# Editing a minibinder against a TIM barrel protein

The binder covers a surface of hydrophobic helix and loop residues beside exposed strands on a TIM barrel protein from Eubacteriales. The target sequence may represent a single domain.

Target: MKESIHRYFKIGTIQWMSYPGVPVLDTLRKLASDDFFDAIELSQIQNSVERAQAKKLLEQANVTVCYGAQPRLLGPGLNPKALDESEREQAERTLLEAVDEAEYLGAGGIVFLAGKWEAETKEQTYIQLLKTTRKVCSYAAKKGMFVEL

Starting design: MTIVVRPLRRADSRFLRIRAYVREDGEPYGFILEIDLDMSAEELAEAFRLLDSVIEQAKRRVRRFRRQ

Modelled complex:
Amino acid sequence: MKESIHRYFKIGTIQWMSYPGVPVLDTLRKLASDDFFDAIELSQIQNSVERAQAKKLLEQANVTVCYGAQPRLLGPGLNPKALDESEREQAERTLLEAVDEAEYLGAGGIVFLAGKWEAETKEQTYIQLLKTTRKVCSYAAKKGMFVEL
Amino acid sequence: MTIVVRPLRRADSRFLRIRAYVREDGEPYGFILEIDLDMSAEELAEAFRLLDSVIEQAKRRVRRFRRQ
Repeated sequence: MKESIHRYFKIGTIQWMSYPGVPVLDTLRKLASDDFFDAIELSQIQNSVERAQAKKLLEQANVTVCYGAQPRLLGPGLNPKALDESEREQAERTLLEAVDEAEYLGAGGIVFLAGKWEAETKEQTYIQLLKTTRKVCSYAAKKGMFVEL
Repeated sequence: MTIVVRPLRRADSRFLRIRAYVREDGEPYGFILEIDLDMSAEELAEAFRLLDSVIEQAKRRVRRFRRQ
């Protein structure tokens, strides 16, 4: 005897992994019209007109909005635990921008990945990651938003 | 298959989020599953038994969209 899976799960899909090569708004229209998905995770939408249209579409569809910041880090090769302070600060600024965009799109917070660990520098890079994470979490908390790692 | 789990057991949270990454035939898929931890032990056990099926169903929905 099988129960409806939505009894047990809220189910979301990651927008840029749902329909590769399709523009963000076209993907969102398809996903928002599919009642199988309760949530849609977005990342950076560089075009401000498209971003505004996405916000409207998400509001009208009444879906839960999630935000993944990893593409913002991986695309330009930014490392939130870089030993070089200037490089670490660049990753930090990018994550603060991710918090702002997530807020605009109606997401409750952001998620990002810590990156690769090397045994020889693990302790030093851990300190750098804490520095970045504390600042990003402090900024998000002022907006009532969470940060996930 | 890679699954990333974030426990949300802060004072005001009762939900567990699972990020599921799936790769099949060179095609990547990514999903977020949220489970209400206030369910009974029996309900939670059933949810975990259904986990693979949920991921497979979600994958098929996205795959259908890709072919349209």

The 68-residue binder pairs its third strand with target residues K10 to I14 through backbone hydrogen bonds. Its helix lies across target Y8, F9, F36 and F37, while its other strands reach target E41 and E148.

All structures and binding changes here are computational predictions, not experimental observations. Each design is compared with the parent sequence, the best found up to that point. Residues belong to the binder unless assigned to the target.

## E46R, L50Y and L51M

For this binder, E46R, L50Y and L51M are predicted to hinder binding. In the parent sequence, helix residues E46 and L50 rest against target Y8, and L51 meets target F9. The variant cannot be placed reliably, so crowding around these rings is only a possible explanation.

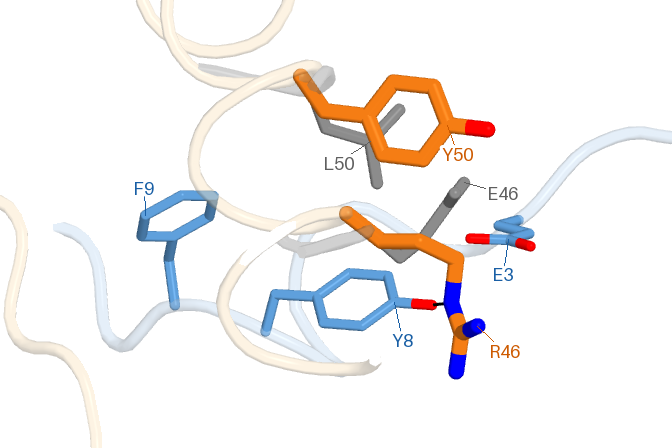
L50Y and E46R near target Y8 and F9, with old side chains in gray, new ones in orange and target residues in blue. Only one of the repeated predictions is pictured each time, with dashes for its possible hydrogen bonds; a bond that most other predictions lack is treated as absent in the text.

## R6S, L33F and V54A

The R6S, L33F and V54A changes seem to help predicted binding. On the pairing strand, F33 keeps leucine's contact with target I11 and adds target F9. The smaller A54 gives up target I11 but retains target I5 and F9, so the ring may fill space that valine vacates. S6 loses its contact with target E148, which gains a salt bridge from R19. All three edits enter the parent sequence.

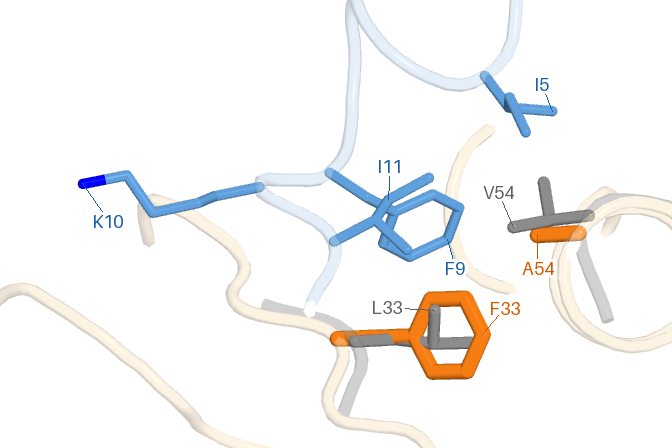
V54A and L33F beside target I5, F9 and I11.

## A47P and F65L

Should the binder carry A47P and F65L, its predicted affinity will rise sharply. P47 touches target Y8 and F9, as alanine does. Near the helix end, F65 lies against target S18, Y19, T27, K30 and L31, whereas L65 contacts target D34 and F37 and forms a backbone hydrogen bond to target Y19. Leucine may seat the helix better, although its effect is not isolated. Both edits are carried forward.

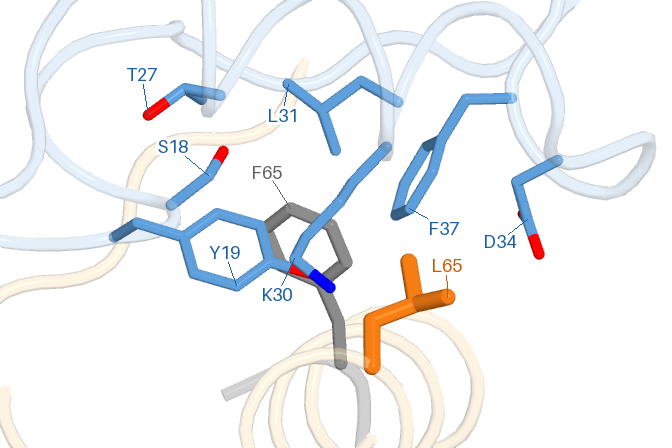
F65L among target Y19, K30, L31, D34 and F37.

## F31Y, L51K and Q68I

For this binder, F31Y, L51K and Q68I greatly hinder modelled binding, leaving no dependable complex. The edits add a hydroxyl to a ring lying against target T13 and F37, and a charge beside target F9. Burying either could be costly. Q68 only grazes target K30 in the parent sequence.

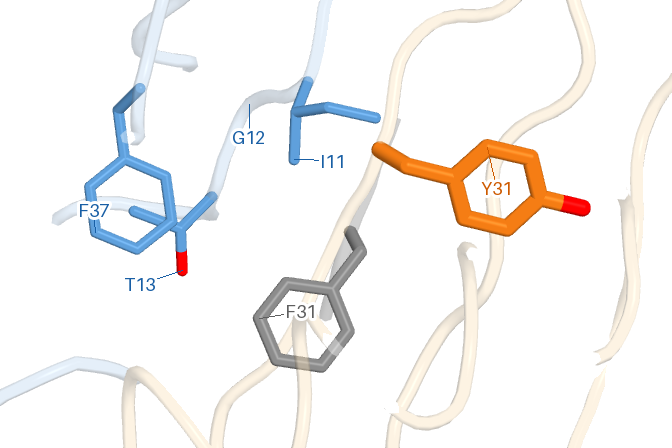
F31Y near target T13 and F37.

## Y21N, F31D and R61Y

The Y21N, F31D and R61Y changes seem to hurt predicted binding badly, and the binder's position becomes uncertain. They remove the rings that meet target I14 and M17 (Y21) and target T13 and F37 (F31). Tyrosine also cannot reproduce the salt bridge between R61 and target D34. Any of these losses could contribute.

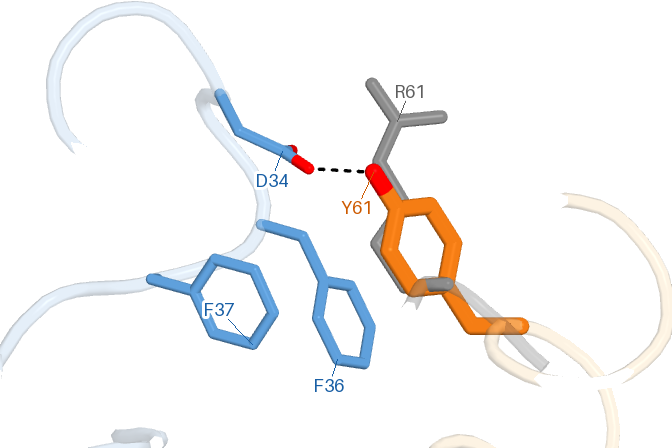
R61Y beside target D34, F36 and F37.

## Y29R and F31M

With Y29R and F31M, predicted affinity falls steeply, and no reliable placement emerges. Y29 only brushes target M17, while F31 lies against target T13 and F37. Methionine preserves hydrophobic character, so the old contacts offer no clear explanation.

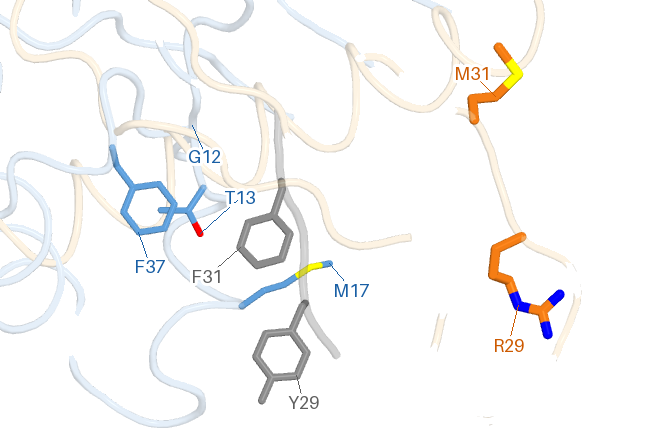
F31M and Y29R near target T13, M17 and F37, with the variant overlaid on the earlier design's pose.

## L8I, Q57R and R66K

For this binder, L8I, Q57R and R66K are expected to hinder binding severely. I8 keeps target F146 but loses target E148, and R57 keeps target I5 but loses target F36. K66 retains target Y19, without arginine's contact with target P20 or its hydrogen bonds to the backbone of target M17 and S18. Lysine's smaller charged group may be unable to bridge those carbonyls.

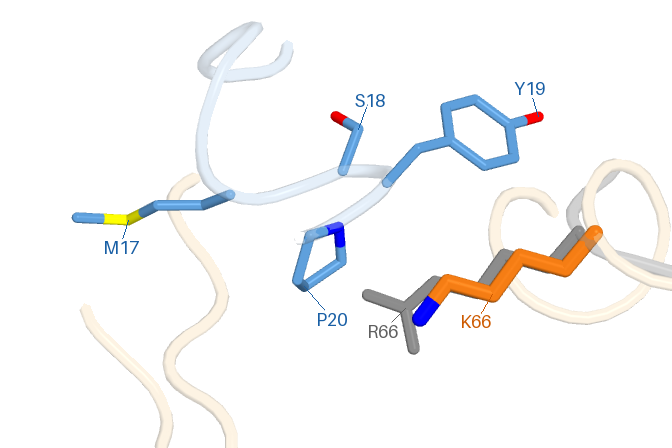
R66K beside target M17, S18, Y19 and P20.

## R10E, E27W and F31L

The R10E, E27W and F31L changes seem to hurt considerably in the prediction. E10 removes a positive charge near target K10, and W27 makes fuller contact with target P20. However, L31 loses target F37 and only skims target G12 and T13. Elsewhere, R17, I32 and V62 lose contact with target F146, C66 and S18, respectively, which may outweigh the gains.

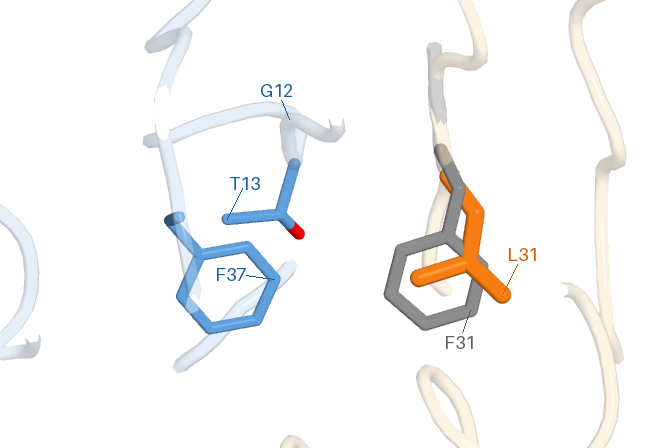
F31L near target G12, T13 and F37.

## F31L, E34D and P47A

Should the binder carry F31L, E34D and P47A, its computed affinity will rise. L31 again makes only light contact, so that edit is tolerable in this combination. D34 keeps the backbone hydrogen bond to target K10 but no longer leans against that residue. A47 restores the starting residue beside target Y8 and F9. R10 moves away from target K10 to meet target G108 and F146, possibly easing repulsion. This design becomes the parent sequence.

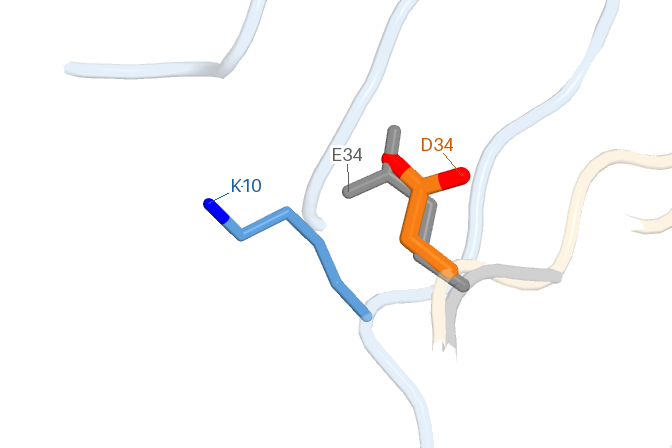
E34D beside target K10.

## L51V and R66F

For this binder, L51V and R66F strongly hinder predicted binding, with no trustworthy arrangement of the complex. Valine may be too short to reach target F9. Phenylalanine has no side-chain donors to replace arginine's hydrogen bonds to the backbone of target M17 and S18.

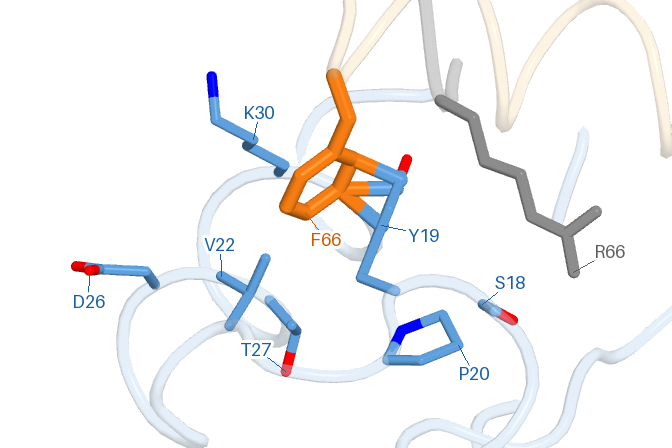
R66F near target S18, Y19 and P20.

## F15I, D34V and L65I

The F15I, D34V and L65I changes seem to hurt modelled binding greatly. I15 loses contact with target F146. V34 preserves strand pairing and rests against target K10. I65 keeps target F37 but loses target D34 and the hydrogen bond to target Y19, suggesting that side-chain shape matters here as well as hydrophobicity.

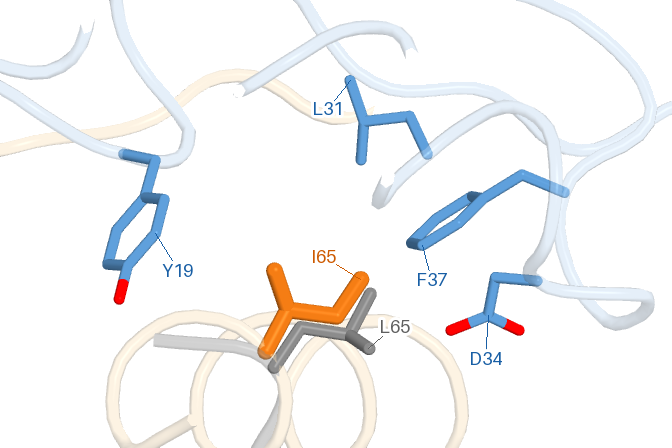
L65I among target Y19, L31, D34 and F37.

## R10Q, Y21L and D34A

With R10Q, Y21L and D34A, expected affinity drops sharply. Q10 no longer reaches target G108 or F146. L21 meets target M17 in place of a glancing contact with target I14, and A34 preserves strand pairing. F15 also loses target F146, and R19 loses target V111 and E148, suggesting that this side of the sheet loosens.

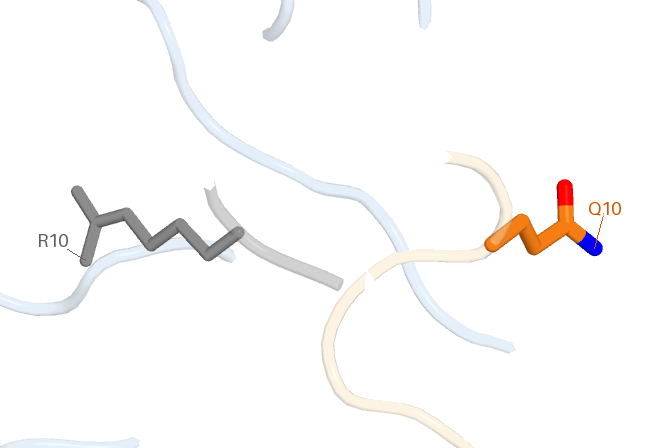
R10Q, with the old binder overlaid on the new pose and no target residue close enough to draw.

## D34F, E43Y and L50I

For this binder, D34F, E43Y and L50I are predicted to hinder binding. F34 keeps strand pairing and lies against target K10 and A39. Y43 retains target Y8, and I50 extends from that ring to target I5 and F9. These additions may not compensate for R10, F15 and I32 losing target G108, F146 and C66, respectively.

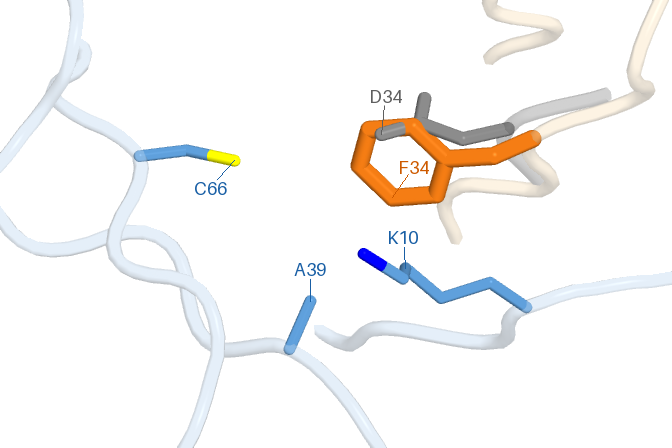
D34F near target K10, A39 and C66.

## F33V, E46W and L65V

The F33V, E46W and L65V changes seem to do major harm to predicted binding, and the model cannot settle on a complex. The valines shrink side chains that meet target F9 and I11 (F33) and target D34 and F37 (L65), possibly leaving gaps. Tryptophan adds bulk beside target Y8.

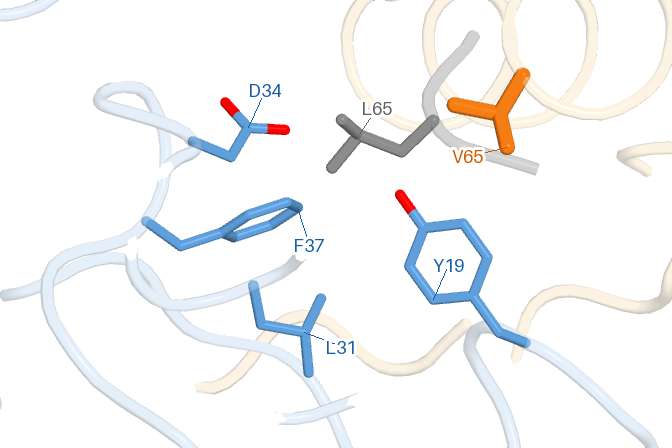
L65V among target Y19, L31, D34 and F37.

## L31K, I35V and V62A

Should the binder carry L31K, I35V and V62A, its predicted affinity will fall steeply. Its placement is unresolved. Lysine brings a charge near target G12 and T13, while the other edits trim side chains touching target F9 (I35) and target S18 and F37 (V62). Poorer hydrophobic filling is a plausible cause.

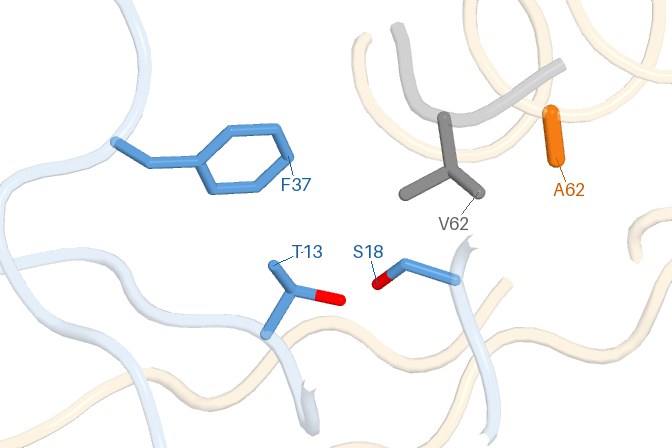
V62A near target T13, S18 and F37, with the variant overlaid on the earlier design's pose.

## S6R, E43K and L65H

For this binder, S6R, E43K and L65H greatly hinder computed binding, yielding no credible complex. R6 restores the starting residue near target E148, and K43 reverses a charge beside target Y8. Histidine puts a polar ring where leucine meets target D34 and F37, and may fit poorly there.

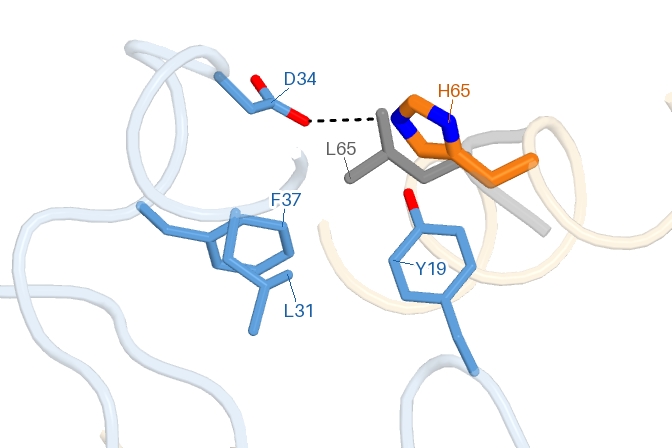
L65H among target Y19, L31, D34 and F37.

## I32V, L51K and L65F

The I32V, L51K and L65F changes seem to hurt predicted binding severely, and the binding geometry is uncertain. Valine shortens a side chain that contacts target G12, E41 and C66. Lysine again places a charge beside target F9, and F65 reverses an edit from an earlier improvement. Their individual effects cannot be separated.

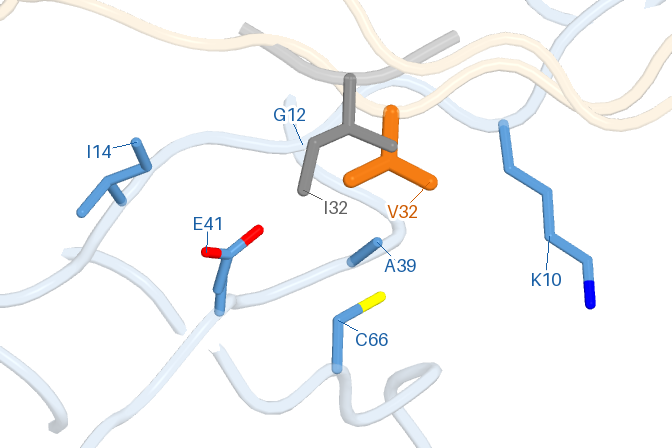
I32V near target G12, E41 and C66.

## L8M, A47G and S53I

With L8M, A47G and S53I, predicted affinity falls. M8 preserves contact with target F146 and E148, and I53 gains only a light touch on target I5. G47 weakens contact with target Y8 and F9, and E43 loses target Y8. Glycine may both leave a gap and destabilize the helix.

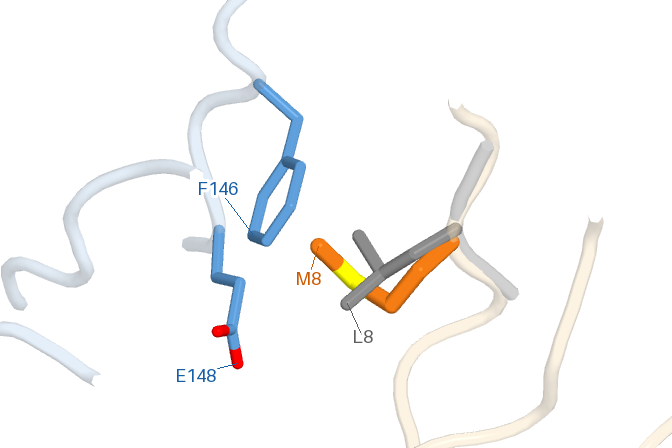
L8M beside target F146 and E148.

## Overall best design

The best design is the parent sequence established by F31L, E34D and P47A. It differs from the start by R6S, F31L, L33F, E34D, V54A and F65L. Its predicted binding is much stronger than that of the starting design, and its interface is modelled with confidence.

Final sequence: MTIVVSPLRRADSRFLRIRAYVREDGEPYGLIFDIDLDMSAEELAEAFRLLDSAIEQAKRRVRRLRRQ

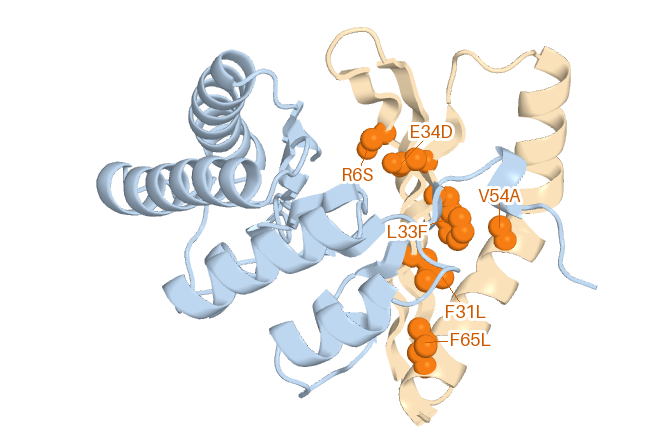
The whole final complex, with the target in pale blue, the binder in pale orange and side chains that differ from the start as orange spheres.

## What the predictions favor

The predictions favor backbone pairing of G30, I32 and D34 with target I14, G12 and K10, flanked by closely fitted hydrophobic side chains. Around target I5, Y8, F9 and I11, these are aromatic F33, aliphatic I35, L50 and L51, and small A47 and A54. Target F37 is met by V62 and L65, and target F146 by L8, F15 and the long side chain of R10.

Arginines supply the main polar side-chain contacts: R17 and R19 with target E148, R19 with target E41, R61 with target D34, and R66 with the backbone of target M17 and S18.

Because edits always occur in combination, individual preferences remain inferences. The predictions argue against charge at positions 31 and 51, shortening the hydrophobic residues at 32, 33, 35 and 62, and replacing L65 or R66. They also discourage adding local contacts at the expense of the sheet's hold around target F146.